# Designing a nanobody against a bacterial DUF1871 family protein

The target, a DUF1871 family protein from bacteria: MSEHLDRAKALQKAIQKILIDEWDPIGVGDIPEAEDEYDSYVPEIYKMLISRKPKHELFEYLWWLETEHMGLTGDRQRTEIFAERLCNLAE

The starting nanobody, numbered sequentially rather than by an antibody scheme: QLQLVESGGGLVQAGGSLRLSCTASGSVFAQGWFRQGPGKEREFVAYIILFPGRIYYADSVKGRFTISRDNAKNTLYLQMNSLKSEDTAVYYCAARGPSNSRERVWGKGTRVTVSS

All structures and binding outcomes here are computed predictions, not laboratory measurements.

## The target's stretch from His69 to Asp75

Round 1. Does F51Y disrupt the binder's association with the target?

Result: No, predicted association is essentially unaffected. The binder's Phe51 rests against target His69 and Met70, whereas tyrosine only grazes them. The added hydroxyl finds no evident partner, and the starting design remains the incumbent, the best design so far.

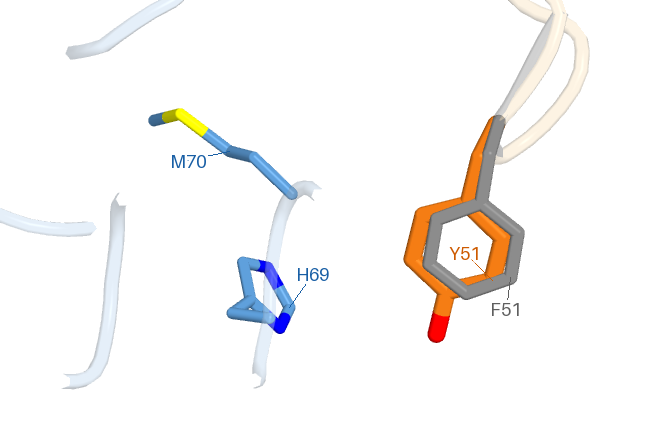
F51Y, with the old side chain in gray, the new one in orange and target His69 and Met70 in blue. Here and below, any dashes link polar atoms that lie close in one sampled model; the text goes by what most predictions agree on, which may be fewer bonds.

Round 2. Does the N100S variant bind more tightly or more loosely than the incumbent?

Result: More tightly, by prediction. The binder's Asn100 lies against target Asp75. Serine keeps that contact and adds a backbone hydrogen bond with target Thr73, perhaps because a smaller side chain lets the binder's loop settle closer. N100S is carried forward.

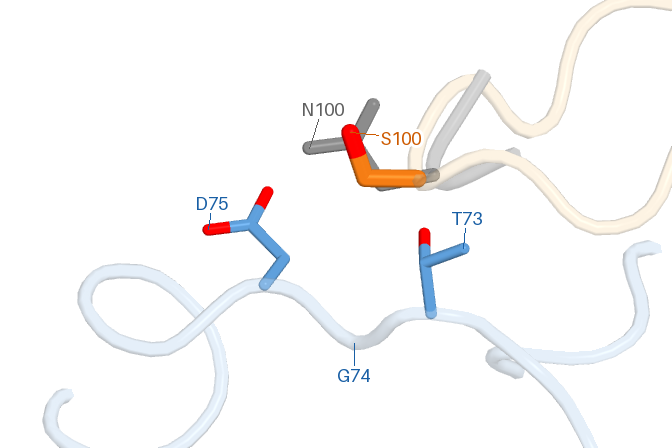
N100S beside target Thr73, Gly74 and Asp75.

Round 3. With Ser100 in the binder, is binding preserved, improved or reduced following F51Y?

Result: Preserved, in the model. This time the binder's Phe51 only brushes target His69 and Met70, while tyrosine sits against His69. The two rings appear roughly interchangeable here, and the incumbent stands.

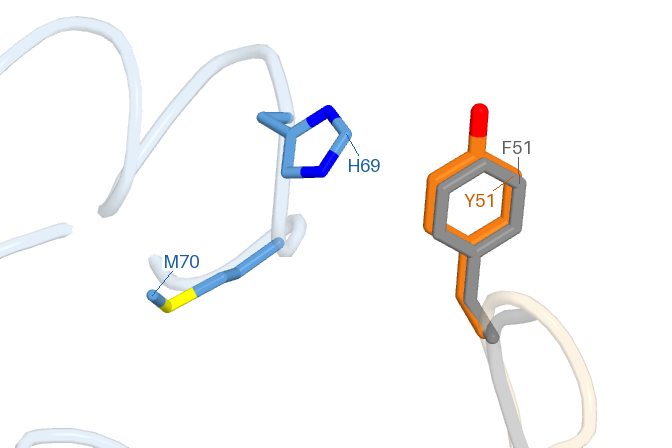
F51Y near target His69 and Met70.

## The target's surface around Pro25 and Gly27

Round 4. Say we put R104H into the binder. Gain, loss or no real change in binding?

Result: A large predicted loss. The binder's Arg104 hydrogen-bonds to the backbone of target Gly27 and forms a salt bridge with target Asp30. Histidine keeps only a faint touch on Gly27, probably being too short and too weakly charged to make either bond. Arg104 stays.

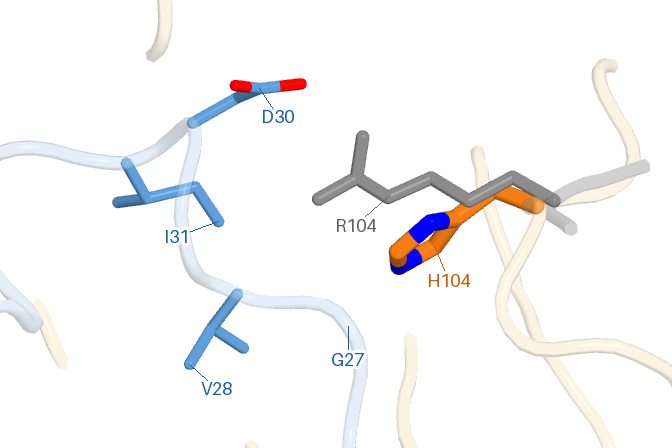
R104H with target Gly27, Val28, Asp30 and Ile31.

Round 5. What happens to binding when the binder carries R96I?

Result: Binding is predicted to deteriorate sharply. The binder's Arg96 hydrogen-bonds to the backbone of target Pro25 and Ile26. An isoleucine side chain cannot donate such bonds and simply leans on target Gly27. New contacts from binder Arg102 to target Glu22 and Asp24 apparently do not compensate, and the swap is dropped.

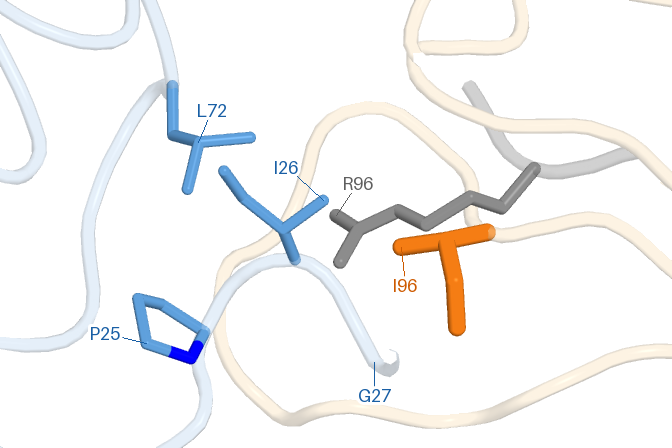
R96I with target Pro25, Ile26, Gly27 and Leu72.

Round 6. Does S101F disrupt the binder's association with the target?

Result: Yes, modelled association is weakened. The binder's Ser101 has no lasting target contact, while phenylalanine reaches target Trp23, Pro25, Arg78 and Phe82. Next door, binder Arg102 trades its contact with Arg78 for target Glu22 and added packing against Asp24. These contacts look favorable and do not explain the loss. Ser101 stays.

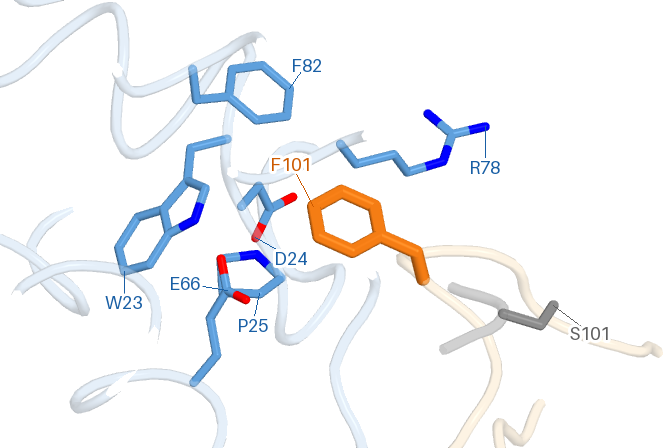
S101F among target Trp23, Asp24, Pro25, Glu66, Arg78 and Phe82.

## Around the target's Glu37 and Thr73

Round 7. Does a variant with both R54S and P98R bind more tightly or more loosely than the incumbent?

Result: Far more tightly, by prediction. At binder position 54, a salt bridge with target Glu37 becomes a serine hydrogen bond. At binder position 98, arginine keeps proline's backbone bonds with target Thr73 and adds a hydrogen bond to the backbone of target Gly71.

Elsewhere, binder Ile49 gains contact with target Glu37, binder Phe51 meets target His69, and binder Tyr56 hydrogen-bonds to target Asp36. The binder's Asp59 also no longer sits close to the like-charged target Glu33. The interface may be seating better as a whole, though neither swap can be credited alone. Both are carried forward.

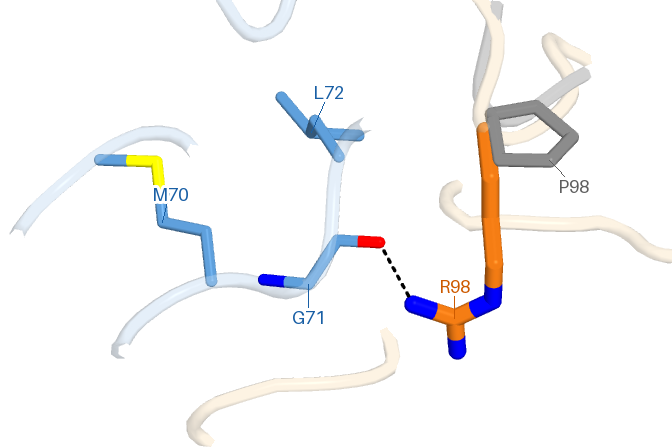
P98R beside target Met70, Gly71 and Leu72.

Round 8. Is binding preserved, improved or reduced following P52T and R98E together?

Result: Reduced, in the model. At binder position 52, threonine skims target Glu37 just as proline does. The binder's Glu98 loses the bond to target Gly71 and part of the backbone bonding with Thr73. Among other shifts, binder Phe29 leaves target Ile26 and Met70, and binder Ser100 leaves target Asp75. A negative charge may suit this acidic target poorly, but the swaps are not tested separately. Neither is kept.

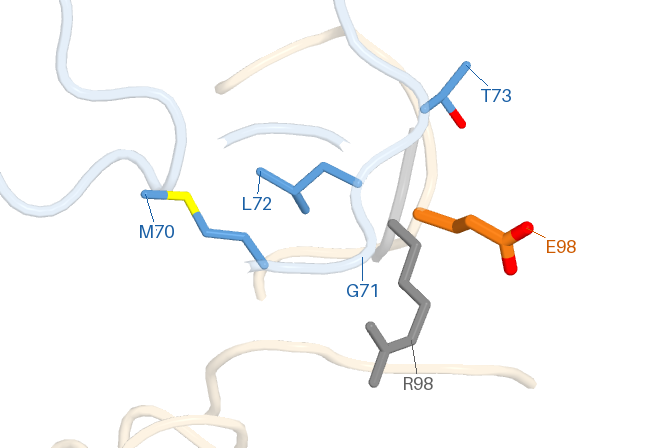
R98E with target Met70, Gly71, Leu72 and Thr73.

Round 9. Say we put I49R and R98S into the binder. Gain, loss or no real change?

Result: A large predicted loss. In the incumbent, Ile49 nestles against target Ile26, Val28 and Glu37, and Arg98 bonds with target Gly71 and Thr73. The variant cannot be placed reliably on the target, so its contacts are unknown. A long, charged side chain in a largely hydrophobic spot is one plausible cause, and the loss of Arg98 is another. The incumbent stands.

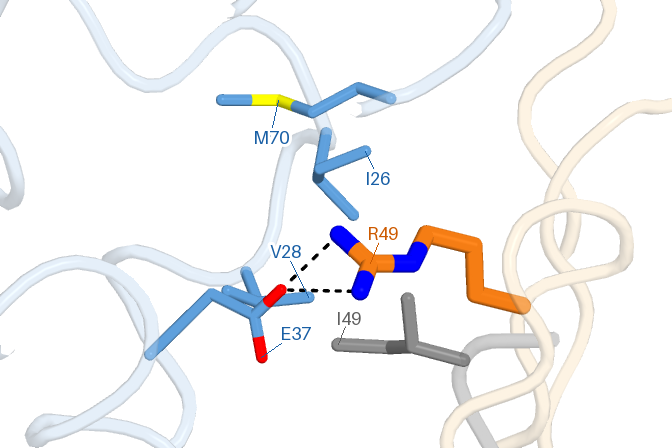
I49R with target Ile26, Val28, Glu37 and Met70.

Round 10. What happens to binding when the binder carries P52N?

Result: Binding is predicted to improve. The binder's Pro52 hardly reaches target Glu37, whereas asparagine hydrogen-bonds to it, and an amide is a natural partner for a carboxylate. Binder Phe51 also gains contact with target Ile26, and binder Ser100 a backbone bond with target Thr73, so small adjustments elsewhere may contribute. P52N is carried forward.

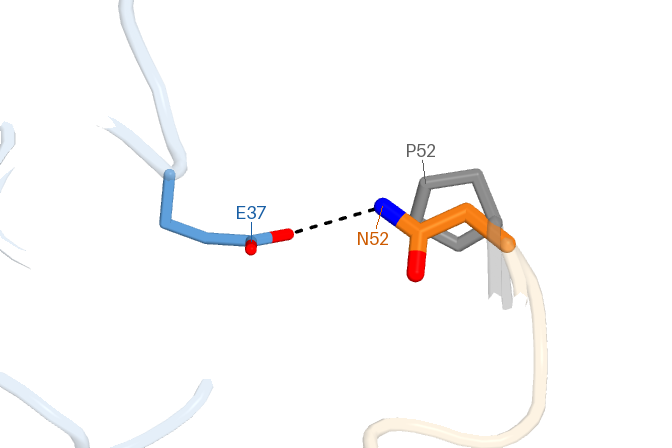
P52N beside target Glu37.

## The target's Ile26 loop and its neighbors

Round 11. Does R104W disrupt the binder's association with the target?

Result: Yes, predicted association is severely disrupted. Tryptophan gives up the bonds from binder Arg104 to target Gly27 and Asp30 for glancing contact with Ile26 and Gly27. Binder Tyr47 also loses target Ile31. Together with R104H, this suggests that a ring cannot replace arginine's reach and charge. Arg104 stays.

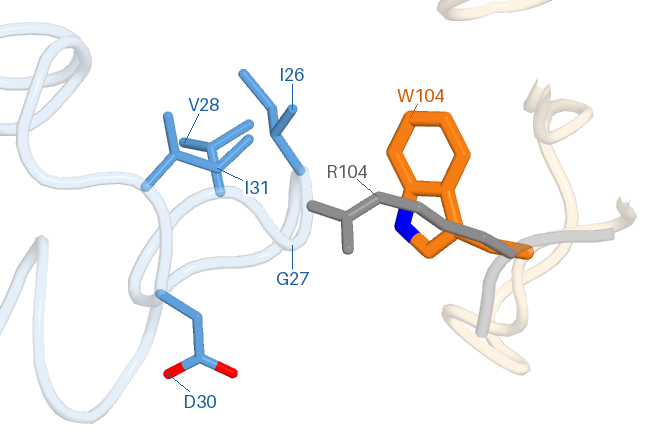
R104W with target Ile26, Gly27, Val28, Asp30 and Ile31.

Round 12. Does the N52Y variant bind more tightly or more loosely than the incumbent?

Result: Far more loosely, by prediction. Like Asn52, the binder's Tyr52 hydrogen-bonds to target Glu37, and it presses against that residue too. However, binder Ile49 and Ser54 lose their own contacts with Glu37, and binder Phe51 shifts from target Ile26 to Gly71. The bulky ring probably crowds out its neighbors. Asn52 stays.

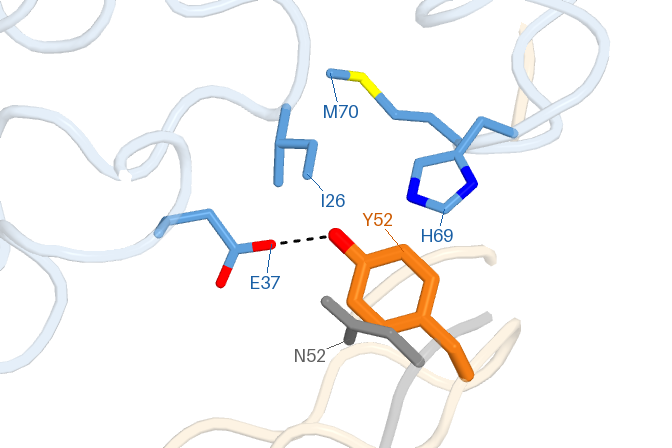
N52Y with target Ile26, Glu37, His69 and Met70.

Round 13. Is binding preserved, improved or reduced following F29G and Y56A together?

Result: Greatly reduced, in the model. The binder's Phe29 covers target Ile26, Met70 and Leu72, while glycine makes no stable contact. The binder's Tyr56 lies along target Glu33, Ala34 and Glu37 and hydrogen-bonds to Asp36 and Glu37, while alanine reaches only Glu33. Either missing ring, or glycine's flexibility, could be responsible. Both swaps are dropped.

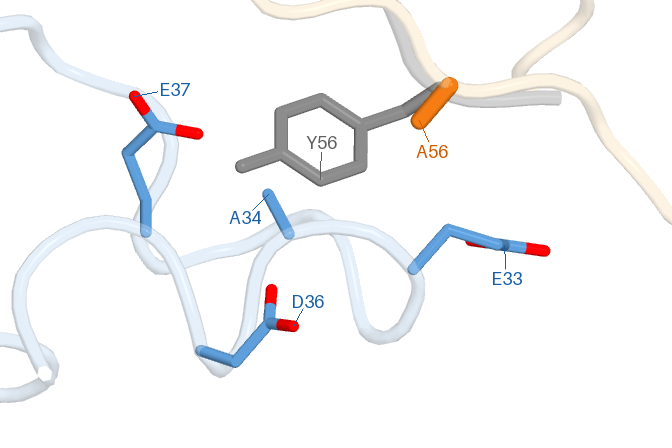
Y56A with target Glu33, Ala34, Asp36 and Glu37.

Round 14. Say we put F29A alone into the binder. Gain, loss or no real change?

Result: No real change is predicted. Of binder Phe29's contacts with target Ile26, Met70 and Leu72, alanine retains only a light touch on Leu72, so the ring seems dispensable. That points to Y56A in the previous round, although glycine may carry a cost that alanine does not. The incumbent keeps Phe29.

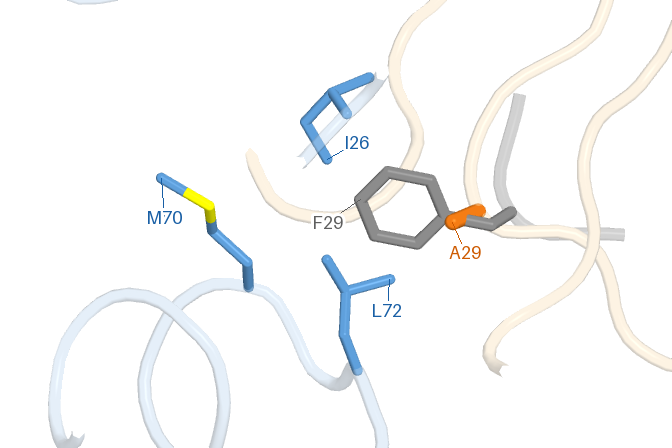
F29A with target Ile26, Met70 and Leu72.

Round 15. What happens to binding when the binder carries R96W?

Result: Binding is expected to deteriorate sharply. Tryptophan retains binder Arg96's hydrogen bonds to the backbone of target Pro25 and Ile26 and adds packing against Ile26 and Gly27, so the local contacts do not explain the loss. Farther off, binder Tyr56 loses its bond to target Asp36, and binder Ser100 its bond to target Thr73. The rigid ring may be nudging the binder out of position. Arg96 stays.

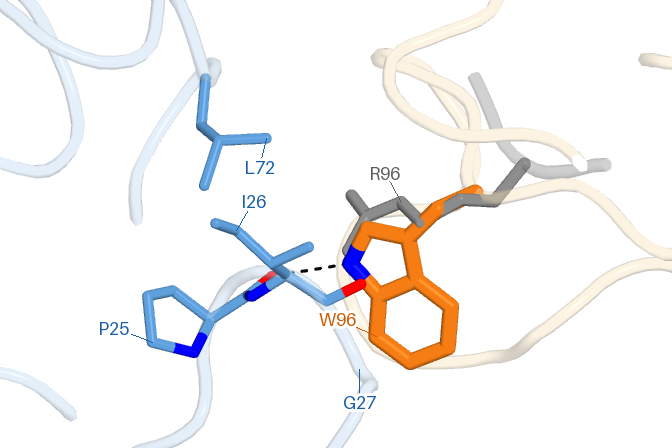
R96W with target Pro25, Ile26, Gly27 and Leu72.

Round 16. Does I49F disrupt the binder's association with the target?

Result: Yes, computed association is strongly disrupted. The binder's Ile49 touches target Ile26 and Glu37, while phenylalanine touches Ile26 and Val28. Binder Tyr47 loses target Val28, binder Tyr56 loses its bond to target Asp36, and binder Asp59 comes close to the like-charged target Glu33. The ring is probably too large for this space, and the swap is dropped.

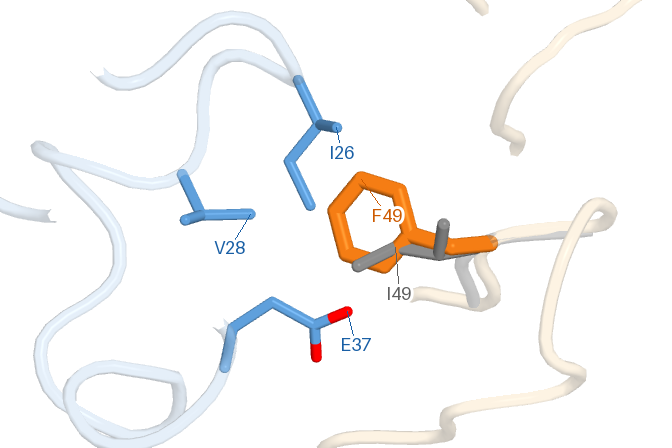
I49F with target Ile26, Val28 and Glu37.

## The whole interface

The best design carries P52N, R54S, P98R and N100S. It is predicted to bind far better than the starting nanobody, and its interface is modelled with confidence.

Its sequence: QLQLVESGGGLVQAGGSLRLSCTASGSVFAQGWFRQGPGKEREFVAYIILFNGSIYYADSVKGRFTISRDNAKNTLYLQMNSLKSEDTAVYYCAARGRSSSRERVWGKGTRVTVSS

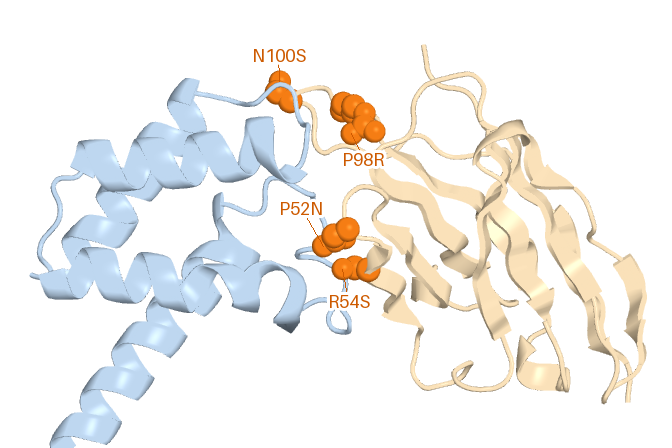
The final complex, with the target in pale blue, the binder in pale orange and the side chains changed by P52N, R54S, P98R and N100S as orange spheres.

What does this target want from a binder? Along its loop from Pro25 to Asp30, the predictions favor arginine at binder positions 96 and 104, both bonding to the target backbone and Arg104 also pairing with Asp30. They favor a compact hydrophobic residue, isoleucine, at binder position 49 against target Ile26. Binder Phe34, Phe44 and Tyr47 cover target Ile31, though no swap tests them.

Around target Glu37, the predictions favor small hydrogen-bond donors, the binder's Asn52 and Ser54, alongside its Tyr56. By target Thr73, they favor binder Arg98 and a small Ser100, both making backbone hydrogen bonds. The evidence for positions 54, 56 and 98 comes only from paired swaps. Binder position 29 tolerates alanine, and position 51 tolerates tyrosine.

The predictions disfavor replacing binder Arg96 or Arg104, placing aromatic rings at binder positions 49, 52 or 101, and possibly an acid at 98. They favor side chains that leave the surrounding hydrogen bonds intact over larger ones that merely touch more of the target.